Fitting an antibody to an SRPBCC family protein from Agrococcus

A tryptophan on a helix sits in the middle of this site, ringed by residues from the antibody's heavy chain. It belongs to our target, an SRPBCC family protein from Agrococcus. All structures and outcomes here are computed predictions, not measurements.

The target sequence: MTQRATVWLTDWQVGDTGLAAAPGIEVEWRLSAPDVWTARLFGDPRSIDFELDTEVDAVPGRAVIVTRGLVEDVECVRVTRSPDGAAVDGSATTERVRSTLEMLEGDVMGYLVRLRVDAMTPDVT

The starting antibody Fv, heavy and light variable domains: VH: EVQLVQSGAEVKKPGASVKVSCKASGYNFKRYDIYWVRQAPGQGLEWIGEIHTYLRMVNFNEKFKSRATLTVDTSTSTAYLELSSLRSEDTAVYYCARWDGGNYWGQGTLVTVSS VL: DIQMTQSPSSLSASVGDRVTITCKASQNIEDDLAWFQQKPGKAPKGLIYSADTLESGVPSRFSGSGSGTDFTLTISSLQPEDFATYYCQQGYIDPYTFGQGTKVEIK

The predicted pose of the binder on its target:
Amino acid sequence: MTQRATVWLTDWQVGDTGLAAAPGIEVEWRLSAPDVWTARLFGDPRSIDFELDTEVDAVPGRAVIVTRGLVEDVECVRVTRSPDGAAVDGSATTERVRSTLEMLEGDVMGYLVRLRVDAMTPDVT
Amino acid sequence: EVQLVQSGAEVKKPGASVKVSCKASGYNFKRYDIYWVRQAPGQGLEWIGEIHTYLRMVNFNEKFKSRATLTVDTSTSTAYLELSSLRSEDTAVYYCARWDGGNYWGQGTLVTVSS
Amino acid sequence: DIQMTQSPSSLSASVGDRVTITCKASQNIEDDLAWFQQKPGKAPKGLIYSADTLESGVPSRFSGSGSGTDFTLTISSLQPEDFATYYCQQGYIDPYTFGQGTKVEIK
């Protein structure tokens, strides 16, 4: 039974960790459920399965699943901003890119990474 | 250590605006939302709204939506609440808070609105 | 908006007493209920989230219970530092409303 998951990564998370994701790369990531802001950003409540969790310390009340998988696709995410700089609800657009390390022009909010999931283990120690 | 340090007390006249700052330290500012709450003298607590510090998206108590603005400056790890068209009933202590991944509050900012 | 009603509005108790404060929501909020402690001139302090889960560093004499509409904060053996005003808050649907508060005073 092959399961696939779409994972939301912010650009600052990629920048902070130097995280490399590209088709054919195997990853093992700490993932959590997407929050309500993620749903507002994309406008499709079922398009995002997880978001990357880069917090070193445990976050009370946030379940984390350690997920091993193969990267199948990477898309960069851009948004429309209101005059005060806020991302506009439902304005996220995506474009396929070679990797999270690709030099991109413009205001990149983050990435959607599609994984073929090999294993999921709750982080409950 | 996580700290939220707010700007000092303000005295305003009806019809004016006020902008309260909340400087965060001790954690990754982009990771956590900032909440704003107020407390009128001798009264309980009232939620004003929240801001996603990376996306800058906001969610307001409808009561304040027409008069309140929430912003952030990620280069200084500072959140701002601006409240316009002030009335005497806006006299309160205004708090910023981080409620996710722990519970942290600023020290409060007294805003007094009087003729 | 969801109304949060606390009972009692105030109470007097002695050190060592068991204290119970209730909070009623005007509609089902599942378990999305937090409790806060506030001393005069200070910011509120989080005690409990998700109805029954203690915040880090909160003494075990504090406990929360309930779901749906009826919630309880219990202090099993009141200590001198526990004399304060306590607030509940629902986080289920914005605006995230607070109860009116319960003042716990020394007898």

That tryptophan is target W37, touched by heavy D33, E50, H52 and M57. Nearby, heavy N28, K30, R31 and Y54 gather around target W12, while light Y49 rests on target P60. Antibody residues are labelled heavy or light and numbered sequentially along each chain. Each variant is built on, and compared with, the best design so far: the baseline.

1. Q: What happens with heavy R56->K and light Y49->K?
A: Predicted binding stays about the same. In CDR-H2, heavy K56 lies against target G85 and A86 as arginine did, without the close approach to positively charged target R81. Light K49, in the framework, still touches target P60. Easing the apparent repulsion brings no net gain in this pair, so the baseline stays.

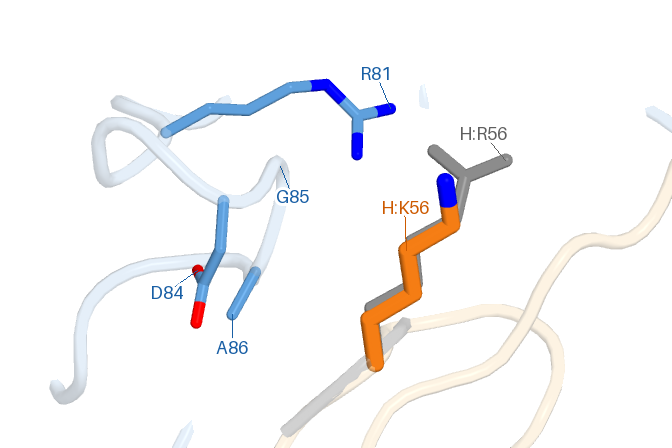
Heavy R56->K near target R81, G85 and A86, with the old side chain gray, the new one orange and target residues blue. In every panel, a dashed line is a polar contact in that particular model; only those that persist from model to model count as bonds in the text.

2. Q: How do heavy H52->Y and heavy N59->F fare?
A: They come out far behind in the prediction, with no reliable placement of the antibody. In the baseline's CDR-H2, heavy H52 leans on target W37, and heavy N59 grazes target W37 and R40. Two larger rings may crowd this area.

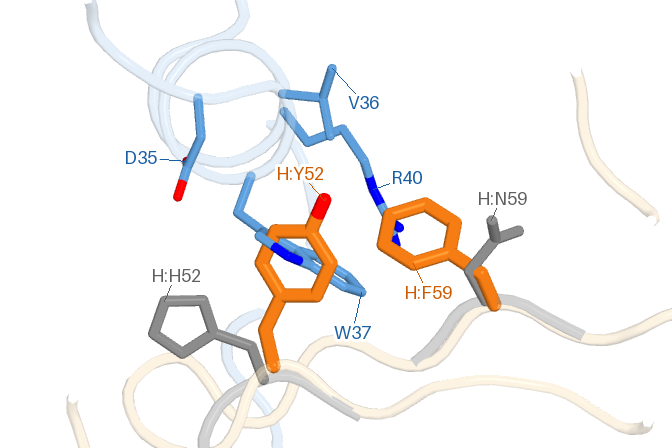
Heavy H52->Y and N59->F, overlaid on the earlier pose, near target W37 and R40.

3. Q: What about heavy V58->T with light T53->Y?
A: The pair is predicted to strengthen binding and becomes the baseline. Heavy T58 keeps valine's backbone hydrogen bond to target R40. In CDR-L2, light Y53 reaches target P60 and G61, where threonine had no consistent contact. Light Y49 also gains contact with target V59 and a hydrogen bond to the target P60 backbone, and heavy N59 settles against target W37. An aromatic face suits a proline-glycine loop, although neither mutation is tested alone.

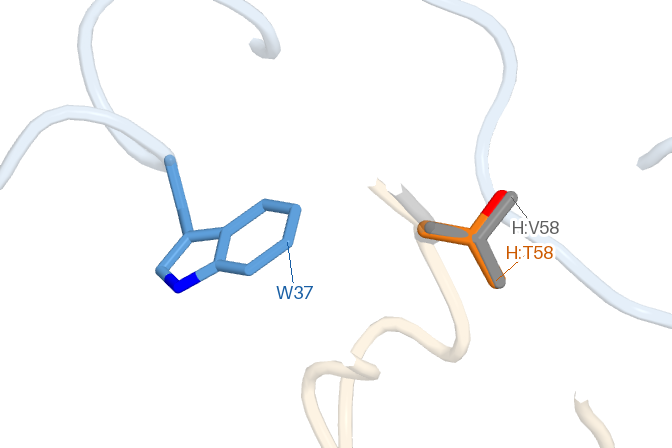
Heavy V58->T, shown with target W37.

4. Q: Where do heavy H52->Y and light Y49->W leave the design?
A: Far behind in the prediction. Heavy Y52 still meets target W37, but light W49 loses tyrosine's hold on target V59 and P60, including the hydrogen bond. Tryptophan has no hydroxyl to offer, which may matter, though heavy H52->Y is now common to two large setbacks.

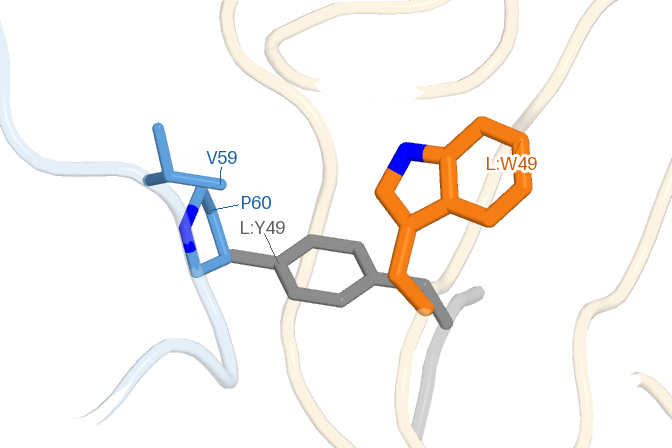
Light Y49->W beside target V59 and P60.

5. Q: What comes of heavy Y54->W and heavy T58->A?
A: Predicted binding weakens. In CDR-H2, heavy W54 retains tyrosine's packing against target T10, W12 and M109 and its hydrogen bond to the target M109 backbone. Heavy A58 keeps the backbone bond to target R40. The contacts do not explain the loss.

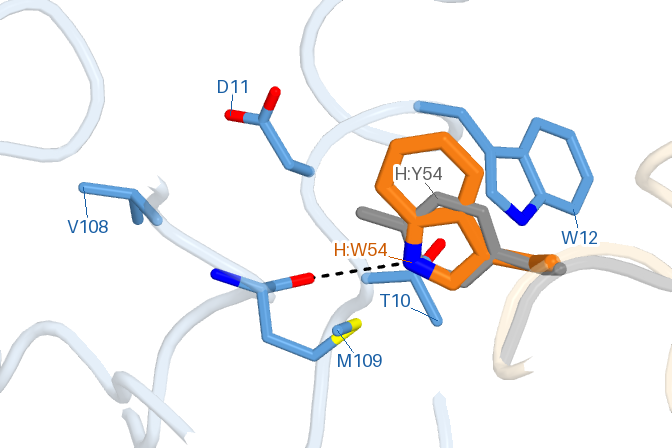
Heavy Y54->W among target T10, W12 and M109.

6. Q: And heavy Y54->N with heavy L55->P?
A: This variant falls far behind, and the prediction finds no dependable pose. Asparagine removes the ring lying on target T10, W12 and M109. Heavy L55 had touched target L41 and M109 and bonded backbone to backbone with target A87. Proline lacks an amide hydrogen and restricts the backbone, so it could disrupt that arrangement.

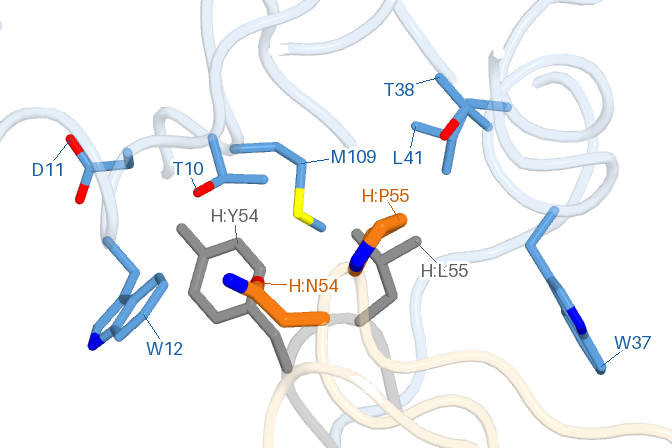
Heavy Y54->N and L55->P near target T10, W12, L41 and M109.

7. Q: What do heavy M57->K and light Y53->Q do?
A: They are predicted to weaken binding. Heavy M57 nestles among target W37, R40, L41, A87 and D89. Lysine keeps target W37 and forms a salt bridge with target D89, but gives up the rest, and the neighbouring heavy T58 bond to target R40 disappears. Light Q53 lets go of target P60 and G61. One charge pair seems poor compensation for so much packing.

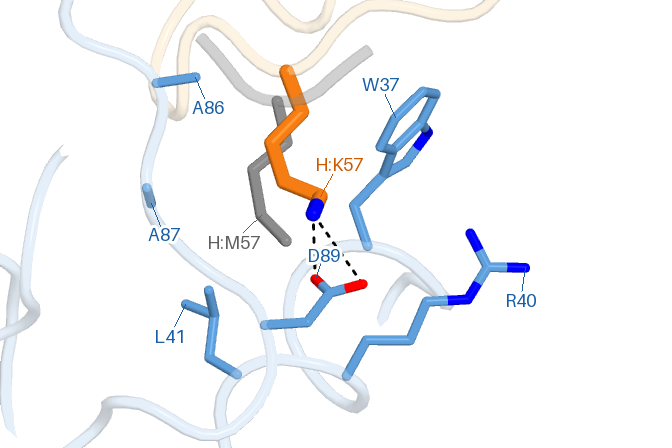
Heavy M57->K among target W37, R40, L41, A87 and D89.

8. Q: How about heavy Y32->N and heavy Y54->Q?
A: The variant comes out behind in the prediction. In CDR-H1, the shorter heavy N32 loses tyrosine's hydrogen bond to target E55. Heavy Q54 finds a hydrogen bond to target D11 but abandons target T10, W12 and M109. Either loss could account for the decline.

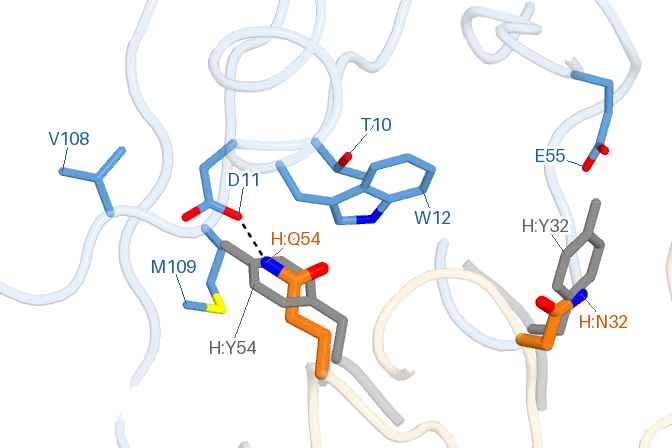
Heavy Y32->N and Y54->Q near target D11, W12, E55 and M109.

9. Q: What follows from heavy L55->P and heavy R56->N?
A: Predicted binding drops sharply, leaving no trustworthy pose. The original residues run along the target loop from G85 to A87. Both proline variants lose the pose, which suggests that the backbone at heavy 55 matters, although each carries a second mutation.

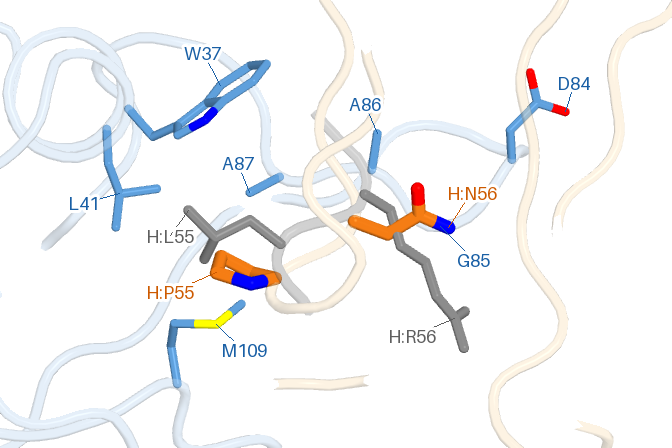
Heavy L55->P and R56->N, overlaid on the earlier pose, near target L41, G85, A86 and A87.

10. Q: How does the prediction treat heavy D33->Y with light Y49->I?
A: It puts them far behind. In CDR-H1, heavy Y33 preserves aspartate's packing and hydrogen bond with target W37 and adds a hydrogen bond to target D35. Light I49, however, drops away from target V59 and P60. That loss is the visible suspect, but a cost from the bulkier heavy Y33 cannot be excluded.

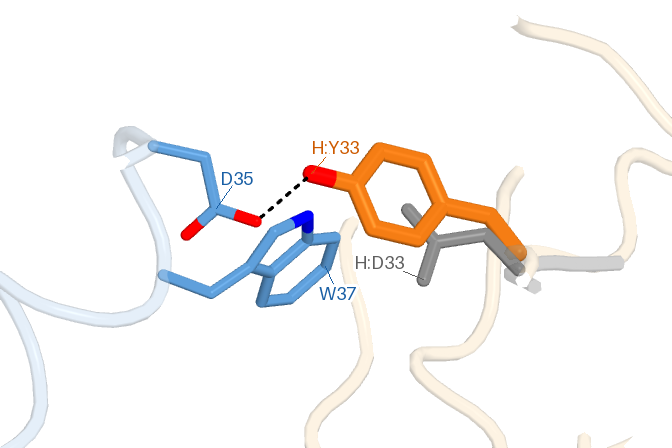
Heavy D33->Y beside target D35 and W37.

11. Q: What is the effect of heavy R31->Y and heavy I51->F?
A: Binding is predicted to weaken greatly, and the antibody has no convincing placement. Heavy R31 had rested on target W12, while heavy I51 only brushed target W37. A larger residue at heavy 51 might disturb the base of CDR-H2, but the contacts leave the cause open.

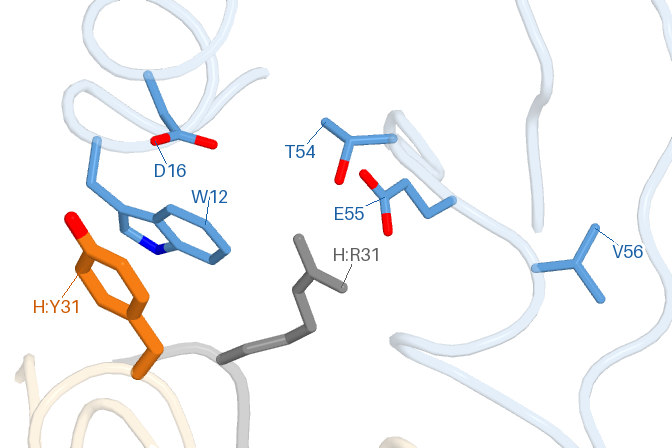
Heavy R31->Y near target W12, D16 and E55.

12. Q: What about heavy D33->W and heavy E50->Y?
A: They land far behind in the prediction, again without a reliable pose. Both original acidic residues touch target W37, and heavy D33 also hydrogen bonds to it. Aromatic rings can stack well with tryptophan, but there may be no room for these two together.

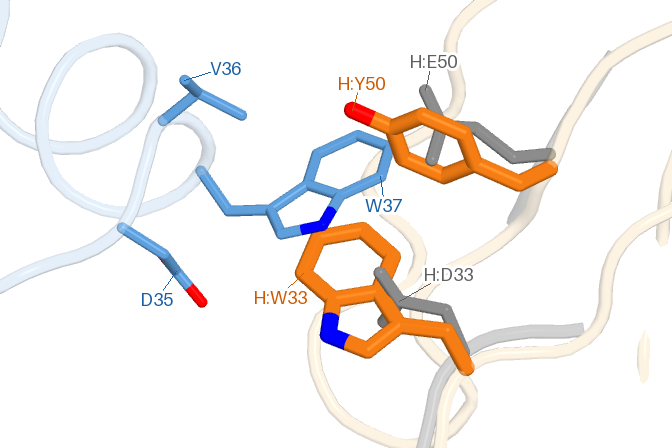
Heavy D33->W and E50->Y, overlaid on the earlier pose, around target W37.

13. Q: How do heavy N59->R and light Y53->V compare with the baseline?
A: They come out behind in the prediction. Heavy R59 touches target W37 as asparagine did. Light V53 fails to reach target P60 and G61, and light Y49 loses its target V59 contact and its bond to the target P60 backbone. The two light tyrosines appear to support each other.

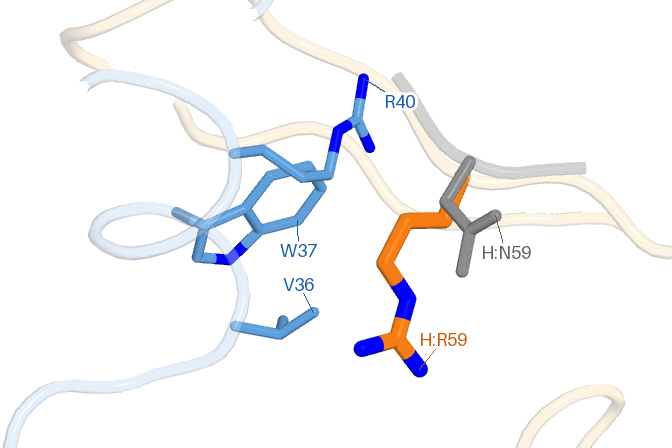
Heavy N59->R near target V36, W37 and R40.

14. Q: What happens with heavy Y54->R and heavy R56->G?
A: A large loss of binding is predicted. Heavy R54 forms a salt bridge with target D11 and keeps its contacts with target M109, but leaves target T10 and W12. Heavy K30 also slips off target W12, and heavy G56 only skims target A86, where arginine lay along the loop. The new charge pair apparently cannot replace the lost packing.

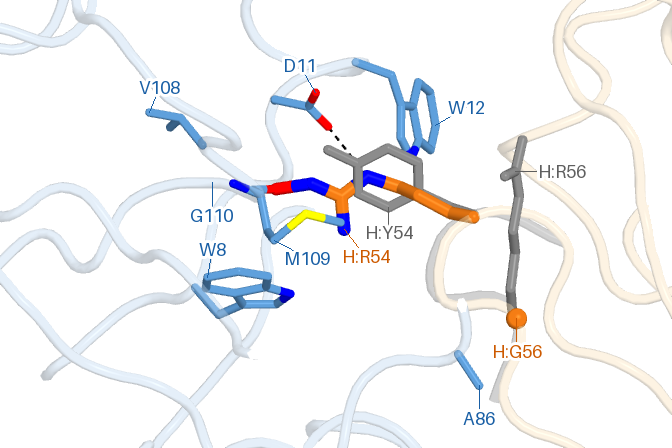
Heavy Y54->R and R56->G near target D11, W12, A86 and M109.

15. Q: Where do heavy N28->R and heavy L55->Y take the design?
A: Ahead in the prediction, making this the new baseline. In CDR-H1, heavy R28 stays on target W12 and adds a salt bridge to target D16. Heavy Y55 keeps leucine's contacts with target L41, M109 and A87, adds packing against target W8 and W37, and hydrogen bonds to target W8 and T38. Tyrosine seems well matched to a hydrophobic pocket with polar partners. Both mutations extend existing contacts, so the credit cannot be divided.

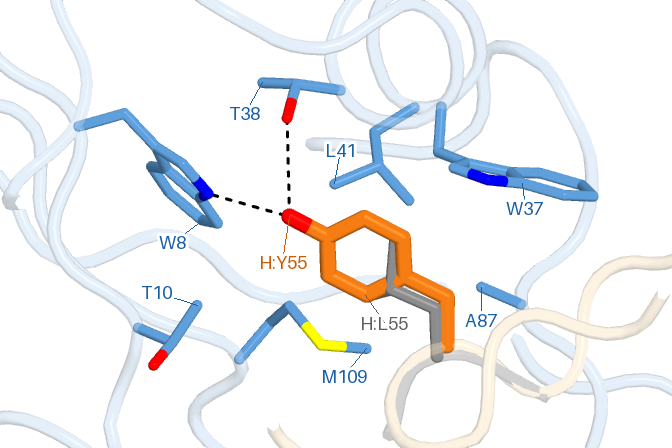
Heavy L55->Y among target W8, W37, T38, L41, A87 and M109.

16. Q: What do heavy R56->G and heavy G101->Y bring?
A: Predicted binding is essentially unchanged, and the baseline stands. Heavy G56 gives up most contact with target G85 and A86, along with the closeness to target R81. In CDR-H3, heavy Y101 lies against target V59 and R62, where glycine only grazed the valine. Gains and losses may cancel, or neither may matter much. The tolerance of glycine here points toward heavy Y54->R as the larger problem in variant 14.

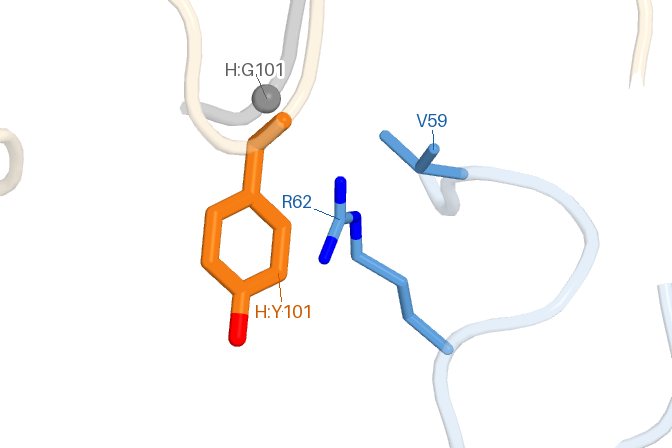
Heavy G101->Y beside target V59 and R62.

The best design overall is variant 15, carrying heavy N28->R, L55->Y and V58->T plus light T53->Y. It comes out ahead of the start, with a confidently predicted interface.

Its sequence: VH: EVQLVQSGAEVKKPGASVKVSCKASGYRFKRYDIYWVRQAPGQGLEWIGEIHTYYRMTNFNEKFKSRATLTVDTSTSTAYLELSSLRSEDTAVYYCARWDGGNYWGQGTLVTVSS VL: DIQMTQSPSSLSASVGDRVTITCKASQNIEDDLAWFQQKPGKAPKGLIYSADYLESGVPSRFSGSGSGTDFTLTISSLQPEDFATYYCQQGYIDPYTFGQGTKVEIK

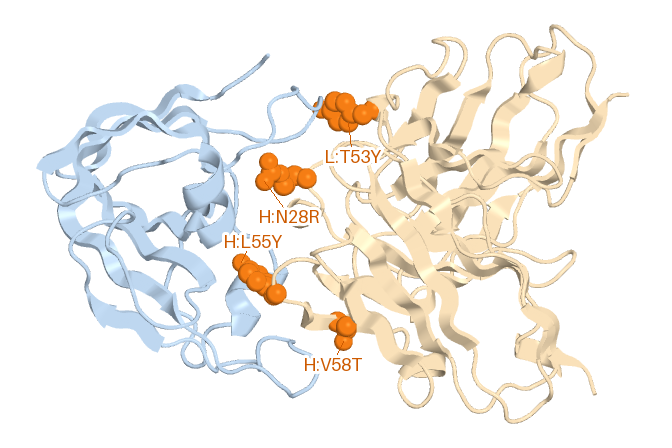
The final complex, with the target pale blue, the antibody pale orange and side chains that differ from the start as orange spheres.

So what does this target want? With the caveat that every mutation comes in a pair, the predictions favor an interface centred on CDR-H2. That means tyrosine at heavy 54 against target T10, W12 and M109, tyrosine at heavy 55 reaching target W8 and T38, and flexible, hydrophobic methionine at heavy 57. Backbone hydrogen bonds from heavy 55 and 58 to target A87 and R40 accompany this core.

Around it, they favor arginine at heavy 28 near target D16, tyrosine at heavy 32 for target E55, and tyrosines at light 49 and 53 on the target P60 loop. Heavy 56 looks comparatively tolerant.

They disfavor proline at heavy 55, larger rings in place of heavy D33, E50 and H52 around target W37, and salt bridges bought at the expense of packing. The favored designs add contacts while keeping those already in place.